The target is a muconolactone isomerase domain-containing protein from Bacteroidota, and the sequence used here may be just one domain of it. The site is a patch of helix, the loop that follows and an adjoining strand, approached by an antibody Fv.

Target sequence: MNRIAVLITMHFDNSKGNFEELRQKEMAHIMNWKENELLDGFFIKSDKDGAMIIFKNIPLQDVVKKVEALPFYPYMQEVRYLNFDKIF

Starting Fv: VH: QVQLQQSGDDLVKPGASVKLSCKASGYDFTSSYMDWIKQRPGQGLEWIGRINPLIISTYYNEIFKGKATLTVDISSSTAYIQLSSLSSEDSAVYFCARQRPPRGYFEYWGQGTSVTVSS VL: DIQMTQSPASLSASVGETVTITCRTSGDVAMFLAWYQQKQGKSPQLLVYNSDTLADGVPSRFSGSGSVTQYTLKISSLQPEDFGNYYCQHGQQEPWTFGGGTKVEIK

Computed backbone of the complex, before any changes:
Amino acid sequence: MNRIAVLITMHFDNSKGNFEELRQKEMAHIMNWKENELLDGFFIKSDKDGAMIIFKNIPLQDVVKKVEALPFYPYMQEVRYLNFDKIF
Amino acid sequence: QVQLQQSGDDLVKPGASVKLSCKASGYDFTSSYMDWIKQRPGQGLEWIGRINPLIISTYYNEIFKGKATLTVDISSSTAYIQLSSLSSEDSAVYFCARQRPPRGYFEYWGQGTSVTVSS
Amino acid sequence: DIQMTQSPASLSASVGETVTITCRTSGDVAMFLAWYQQKQGKSPQLLVYNSDTLADGVPSRFSGSGSVTQYTLKISSLQPEDFGNYYCQHGQQEPWTFGGGTKVEIK
Repeated sequence: MNRIAVLITMHFDNSKGNFEELRQKEMAHIMNWKENELLDGFFIKSDKDGAMIIFKNIPLQDVVKKVEALPFYPYMQEVRYLNFDKIF
Repeated sequence: QVQLQQSGDDLVKPGASVKLSCKASGYDFTSSYMDWIKQRPGQGLEWIGRINPLIISTYYNEIFKGKATLTVDISSSTAYIQLSSLSSEDSAVYFCARQRPPRGYFEYWGQGTSVTVSS
Repeated sequence: DIQMTQSPASLSASVGETVTITCRTSGDVAMFLAWYQQKQGKSPQLLVYNSDTLADGVPSRFSGSGSVTQYTLKISSLQPEDFGNYYCQHGQQEPWTFGGGTKVEIK
């Protein structure tokens, strides 16, 4: 079964915006995707400077559009999209 | 050491088409948007459009729709711009530039290609 | 589209002076604003992004500031290599647009 992993690195400068407001709006998107069964995982890096999002059941073009619509997208330093075949 | 190496300058006749290239090295070609910017002699900068090599999607500045066509060859890590129906207004230096993800900031630029349209 | 009005169009200054260039936007660009330097016959070089963040290798005499619709590039203690053209550009939403440019000349 095909999966798309999105690997994100991010740097947020608290002087440039309200981190908590953006975080809550971001989580609303993530939870909506989870509720629509579009996610197979969501991981936040231990040092809080990035995340990994695993999408299922949608094509790469739609994954790119969804990630680019995230409130934190303007602060992402690198975004990588990797295709995987899920074995178990 | 990101590098964007553009094709050589062109002298072309009105009404013709030209295709310019931008060869990228030093990074994963599909990891960033590639943008094209026009500069007429003694003038400012105009954004033409961008292409996402990962999904082969394009977005054009409205004023360049029908004038410019952006493509890529992923196997050679090369972006292209084709300019059609050339007129004197198209005489300019054309730059390719890699976006600094994720916004349209241009951290890396090619050296520019001068296109001169003459009768 | 967001229009960018850059002022002054040109200025003359001596080495060691401090100069200020202003960029006014027709809509809120939420601090997604960049400044470029372009020497004659060369490609533009990114100086500042996100309104006030210096790009790698840019001397600290360059500084950016501003918010909403008004942004400023300041060059403190002007050096001979700082003469050239400067452009602002917004990164809020496509299309990306540039200011008309400011020519900084030696007095």

Residues are numbered sequentially along each chain, not by an antibody scheme. Binder residues are marked heavy or light, and the rest belong to the target. All structures and binding effects here were computed rather than measured.

At the start, heavy L54 and I55 in CDR-H2 lay against L60, Q61, V64 and Y81, and heavy Y33 hydrogen-bonded to E68. CDR-H3 and light F32 met the stretch around P74, while light D52 formed a salt bridge with K16.

## Heavy 54 and 55

The first variant changed heavy L to M at position 54 and heavy I to T at position 55. The leucine had packed against L60 and Y81, the isoleucine against L60, Q61 and V64. The predicted strength of binding shrank, and no reliable pose emerged. Methionine is more flexible and threonine smaller and more polar, so either could have loosened this largely hydrophobic contact.

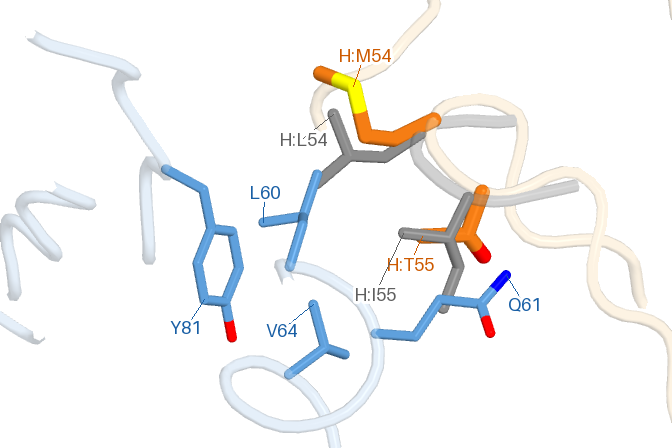
Heavy L54M and I55T overlaid on the earlier pose near L60, Q61, V64 and Y81, with old side chains gray, new ones orange and target residues blue. Each close-up shows one of several predicted models, with close polar atoms joined by dashes; the discussion ignores those that don't recur across predictions.

## Heavy 104

In CDR-H3, heavy G to P at position 104 replaced a residue with no consistent target contact. The modelled interface became weaker, and the Fv could not be placed with confidence. No lost contact explains this, but proline restricts the backbone and may not have suited the loop as it then stood.

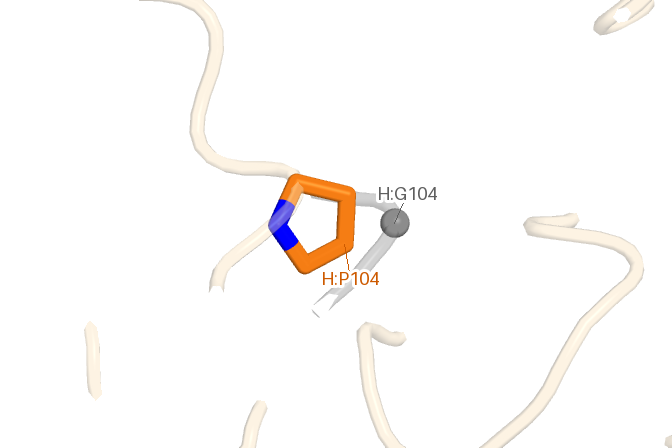
Heavy G104P, with no target residue near enough to draw.

## Heavy 33 and 54

Heavy Y to I at position 33 came with heavy L to G at position 54. The tyrosine had hydrogen-bonded to E68, and the leucine had touched L60 and Y81. Predicted affinity fell, with no dependable pose. Isoleucine has no hydroxyl to offer E68 and glycine no side chain to pack, so either loss could have been responsible.

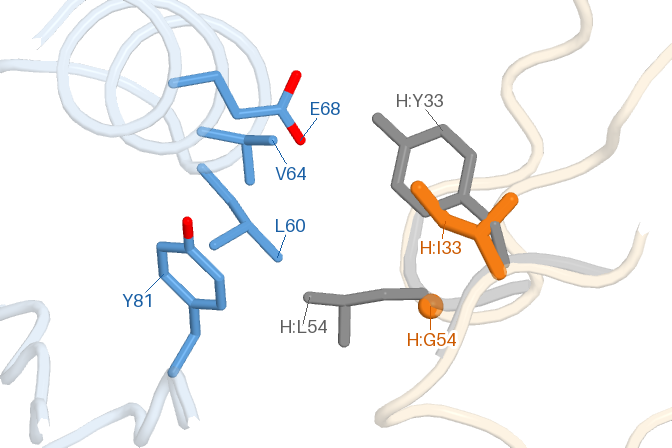
Heavy Y33I and L54G overlaid on the earlier pose, with L60, V64, E68 and Y81.

## Heavy 31

Heavy S to Q at position 31 altered a CDR-H1 residue that made no lasting contact. Computed binding improved, and this became the best design so far. The glutamine packed against R80 and Y81 and hydrogen-bonded to the Y81 backbone, while heavy D28 gained a salt bridge with R80. The longer side chain apparently reached a strand that serine could not.

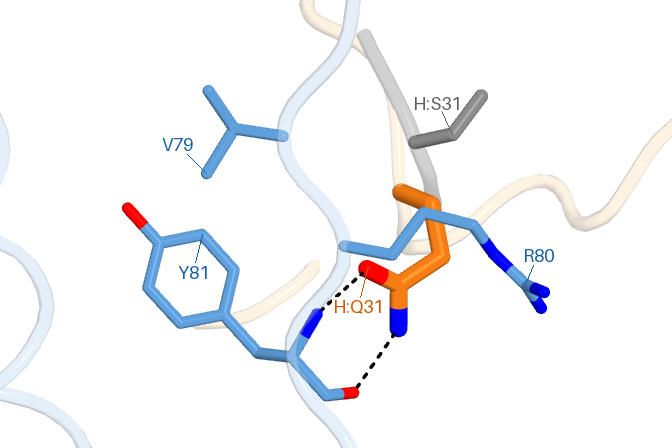
Heavy S31Q beside V79, R80 and Y81.

## Heavy 33 and 101

This variant combined heavy Y to K at position 33 with heavy P to Y at position 101. The old tyrosine had bonded to E68, while the proline only grazed Q77. It was predicted to be about as good a binder as the best design so far, and was not kept. The lysine formed a salt bridge with E68, and the new tyrosine lay against Y73, Q77, E78 and V79. The added packing may have been offset by the cost of taking water away from a charged group.

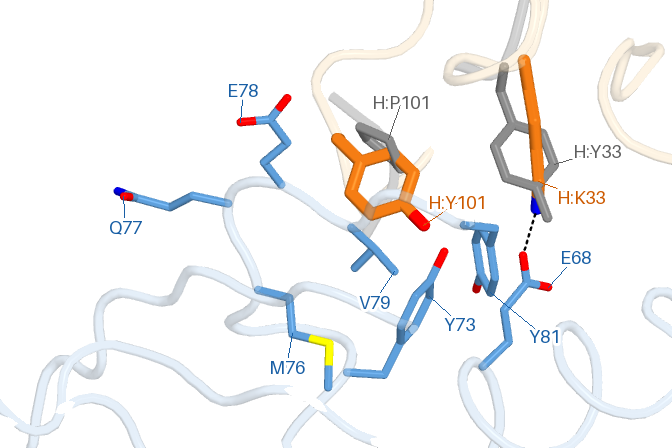
Heavy Y33K and P101Y with E68, Y73, Q77, E78 and V79.

## Heavy 31 again

Heavy Q to E at position 31 replaced the amide that lay against R80 and Y81 and bonded to the Y81 backbone. The target was predicted to be bound far worse than by the best design so far, and no credible pose remained. Glutamate has nearly the same shape but cannot donate a hydrogen bond. Since serine had been tolerated, the charge itself probably hurt, perhaps through repulsion from E78, despite R80 being close.

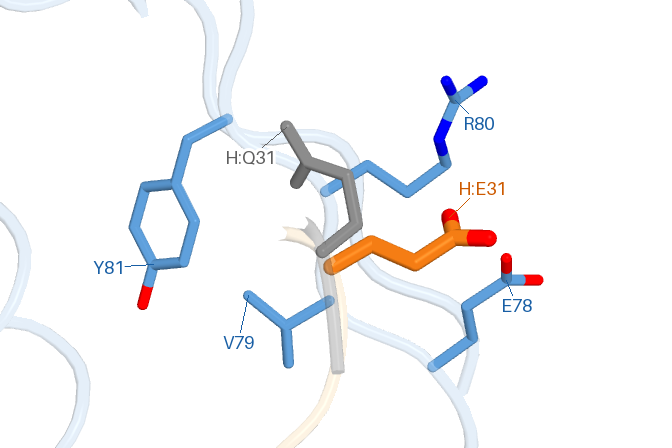
Heavy Q31E overlaid on the earlier pose, with E78, V79, R80 and Y81.

## Heavy 28 and 31

Next came heavy D to Y at position 28 and heavy Q to W at position 31, the residues holding R80 and Y81. The computed strength of binding shrank sharply, leaving the pose uncertain. Tyrosine cannot make the salt bridge, and tryptophan may be too bulky against the strand, though their effects cannot be separated.

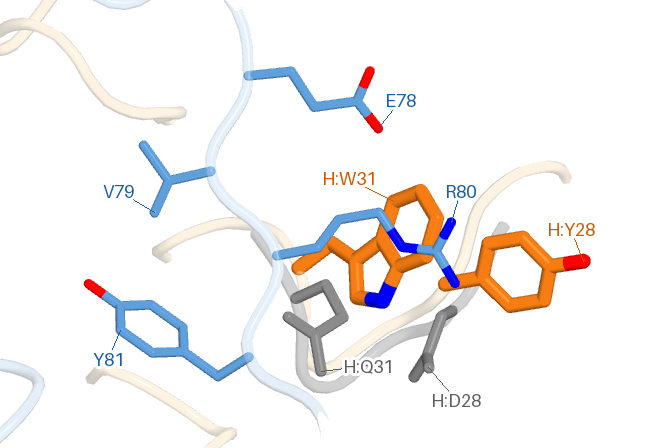
Heavy D28Y and Q31W near E78, V79, R80 and Y81.

## Heavy 54 and light 50

Heavy L to W at position 54 was paired with light N to E at position 50. The leucine had rested on L60 and Y81, and the asparagine's backbone had hydrogen-bonded to K16. The predicted interface became much weaker, with no trustworthy placement. Glutamate might seem a natural partner for K16, but it added a second acid near light D52. The tryptophan may also have overfilled the leucine's space.

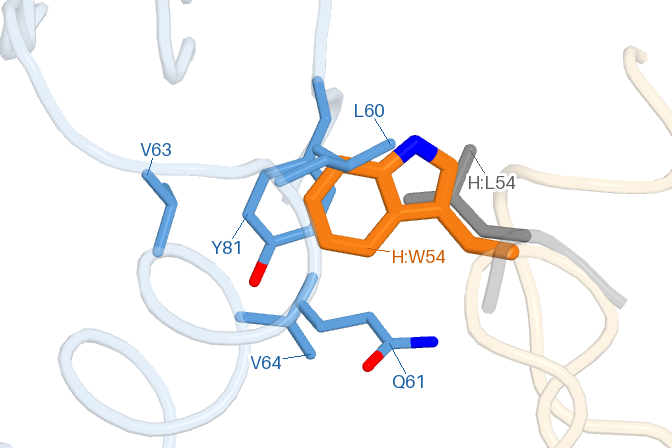
Heavy L54W overlaid on the earlier pose, with L60, Q61, V64 and Y81.

## Heavy 54 and 55 again

Heavy L to I at position 54 and heavy I to Y at position 55 altered the pair covering L60, Q61, V64 and Y81. Modelled affinity fell steeply, and no pose was convincing. Both replacements can pack against nonpolar groups, so shape seems the likelier problem, whether the earlier branching of isoleucine or the bulk of tyrosine.

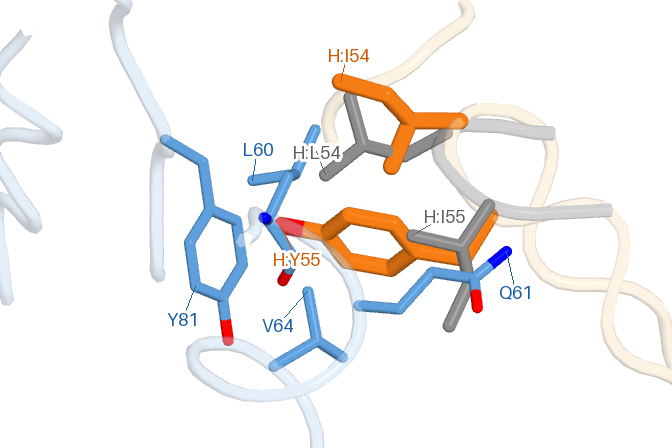
Heavy L54I and I55Y overlaid on the earlier pose, with L60, Q61, V64 and Y81.

## Heavy 28 and light 51

Heavy D to S at position 28 was made alongside light S to A at position 51. The aspartate had paired with R80, whereas the light serine had no regular contact. Predicted binding declined. The new serine only brushed R80 and the alanine stayed clear of the target, making the lost salt bridge the likelier cause.

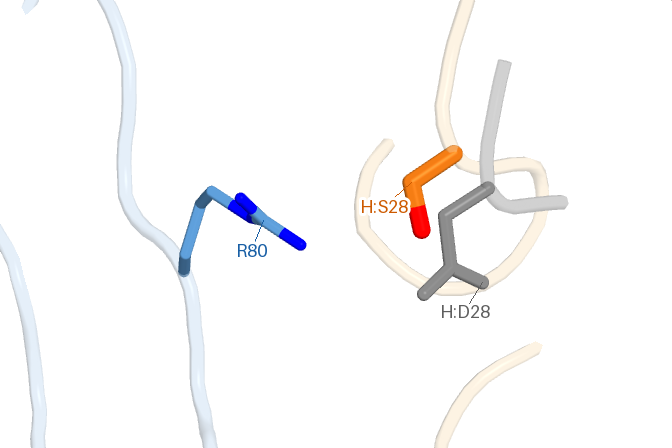
Heavy D28S beside R80.

## Heavy 102 and light 32

This variant had heavy P to T at position 102 and light F to L at position 32. The proline had packed against Y73, P74 and M76, the phenylalanine against P74 and Y75. By prediction it was the stronger binder, and both substitutions were carried forward. The threonine hydrogen-bonded to the P74 backbone and packed against Y75 and M76, while the leucine kept the phenylalanine's partners. The new bond plausibly helped, but so might the leucine's fit.

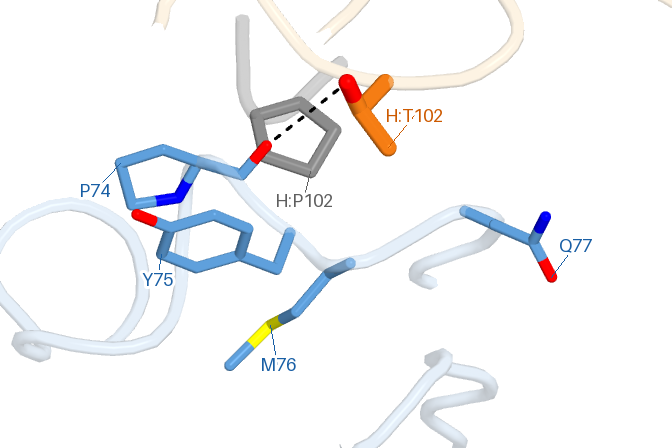
Heavy P102T with P74, Y75, M76 and Q77, the old binder overlaid on the new pose.

## Heavy 101 and 103

Heavy P to E at position 101 accompanied heavy R to A at position 103. The proline had lightly touched M76 and Q77, and the arginine had lain against Y73 and P74. In the model the target was bound far worse than by the best design so far, without a settled pose. Alanine presumably gave up the arginine's packing, and glutamate may have been unwelcome near V79 and the acidic E78.

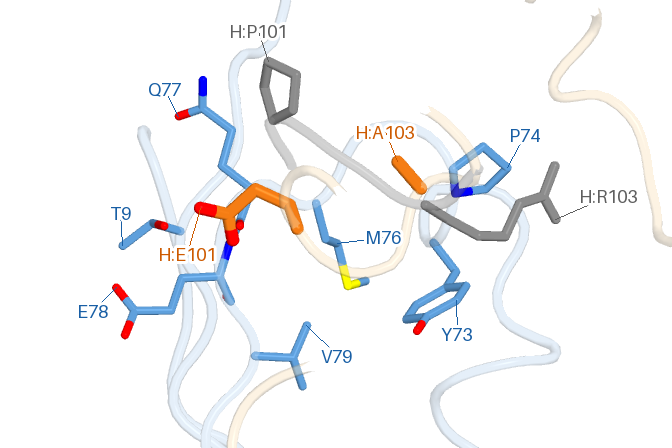
Heavy P101E and R103A overlaid on the earlier pose, with Y73, P74, Q77, E78 and V79.

## Heavy 102 and 104

Heavy T to G at position 102 was combined with heavy G to P at position 104. The threonine had bonded to the P74 backbone and touched Y75 and M76, while the glycine had no stable contact. The predicted strength of binding grew, making this the best design so far.

Heavy G102 now hydrogen-bonded through its backbone to Y73 and to the M76 backbone, and heavy P104 packed against P74. Heavy P101 gained contact with Y73 and V79, and heavy R103 traded its packing on P74 for a bond to the Q77 backbone. Heavy Y33 lost its packing against E68. The same proline had been unfavorable alone in the starting design, so the new glycine may have supplied the flexibility to accommodate it, although the background had also changed.

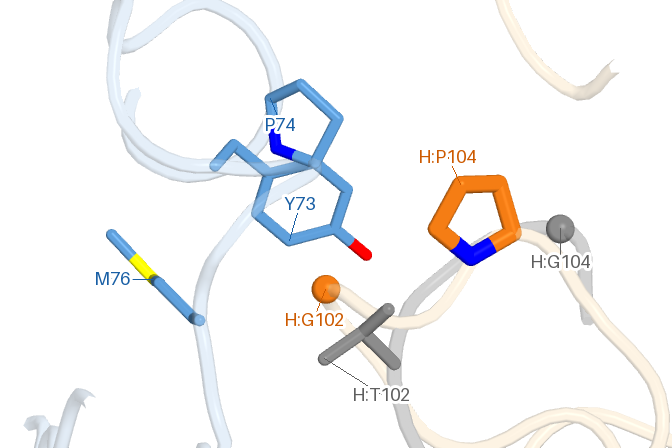
Heavy T102G and G104P with Y73, P74 and M76, the old binder overlaid on the new pose.

## Heavy 33 and 101 again

Here the substitutions were heavy Y to W at position 33 and heavy P to I at position 101. The tyrosine had hydrogen-bonded to E68 and Y73, and the proline had packed against Y73 and V79. The computed interface became much weaker, with no secure pose. Tryptophan lacks the hydroxyl that probably made those bonds, and isoleucine, branched close to the backbone, may have fitted the loop poorly.

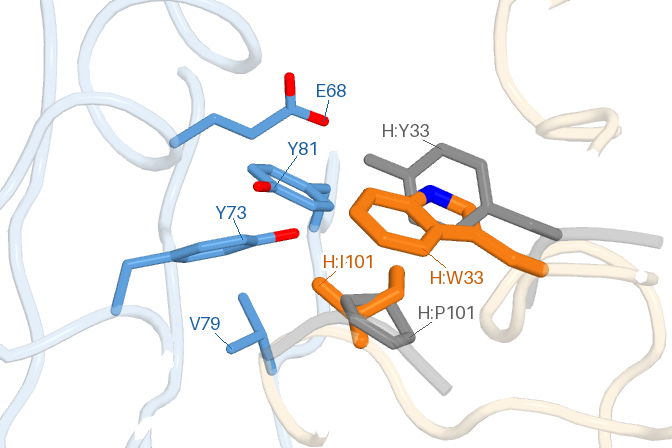
Heavy Y33W and P101I near E68, Y73, V79 and Y81.

## Heavy 101 and light 94

Heavy P to L at position 101 was joined by light E to L at position 94. The proline had touched Y73 and V79, while the glutamate, in CDR-L3, had no persistent contact. Predicted affinity rose, and both substitutions were kept. Heavy L101 packed against V79 and Y81, and heavy Y33 regained its packing against E68. Leucine's reach onto this hydrophobic surface is the visible explanation. Light L94 stayed out of contact, but removing the charge there could have helped indirectly.

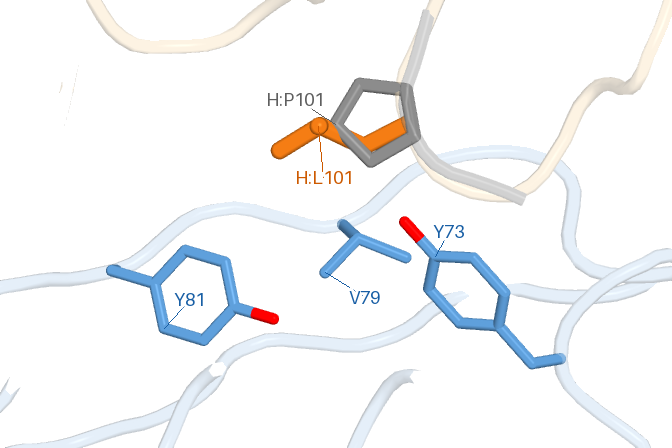
Heavy P101L with Y73, V79 and Y81.

## Heavy 33 and 102

Heavy Y to K at position 33 came with heavy G to F at position 102. The tyrosine had bonded to E68 and Y73 and packed against E68, and the glycine's backbone had bonded to Y73 and M76. Computed binding declined severely, and the pose became unreliable. Lysine had been tolerated in an earlier variant, which casts suspicion on phenylalanine crowding the close backbone approach. The tyrosine had since gained contacts, however, so its loss may also have mattered.

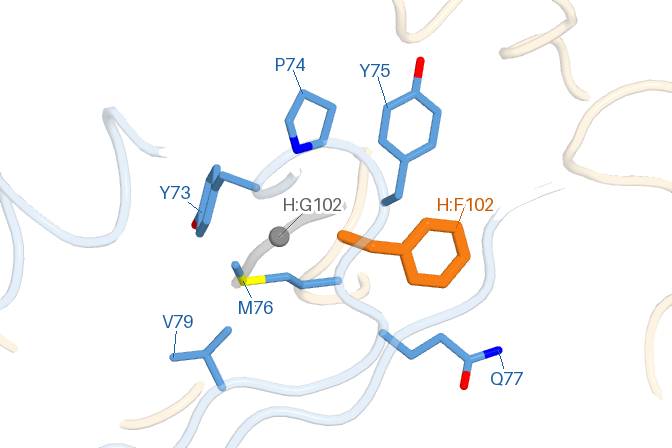
Heavy G102F near Y73, P74, Y75, M76 and Q77.

## The overall best design

The best design carried heavy S31Q, P101L, P102G and G104P with light F32L and E94L. It was predicted to bind far better than the start, with a confidently modelled interface.

Final Fv: VH: QVQLQQSGDDLVKPGASVKLSCKASGYDFTQSYMDWIKQRPGQGLEWIGRINPLIISTYYNEIFKGKATLTVDISSSTAYIQLSSLSSEDSAVYFCARQRLGRPYFEYWGQGTSVTVSS VL: DIQMTQSPASLSASVGETVTITCRTSGDVAMLLAWYQQKQGKSPQLLVYNSDTLADGVPSRFSGSGSVTQYTLKISSLQPEDFGNYYCQHGQQLPWTFGGGTKVEIK

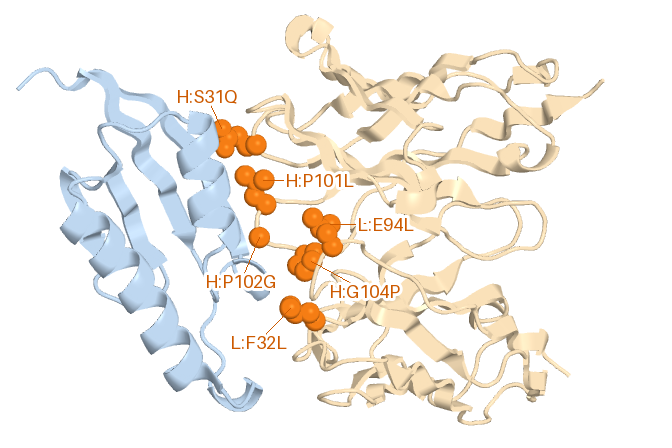
The final complex, with the target pale blue, the binder pale orange and side chains that differ from the start as orange spheres.

## What this target wants

Along the target's strand, the predictions favor an acid at heavy 28 for R80, a neutral glutamine at heavy 31 for the Y81 backbone, and leucine at heavy 101 against V79 and Y81. On the helix, they favor keeping heavy L54 and I55 over L60 and V64, with the hydroxyl-bearing heavy Y33 between E68 and Y73.

Around P74, they favor a CDR-H3 whose backbone comes close: glycine at heavy 102 together with proline at heavy 104, and heavy R103 bonding to the Q77 backbone. Light L32 covers P74 and Y75, the light A30 backbone bonds to Y75, and light D52 pairs with K16.

The clearest thing to avoid is glutamate at heavy 31. The predictions also discourage large aromatics at heavy 31, 54, 55 and 102, and an acid at heavy 101, though each of those was tried only alongside another substitution.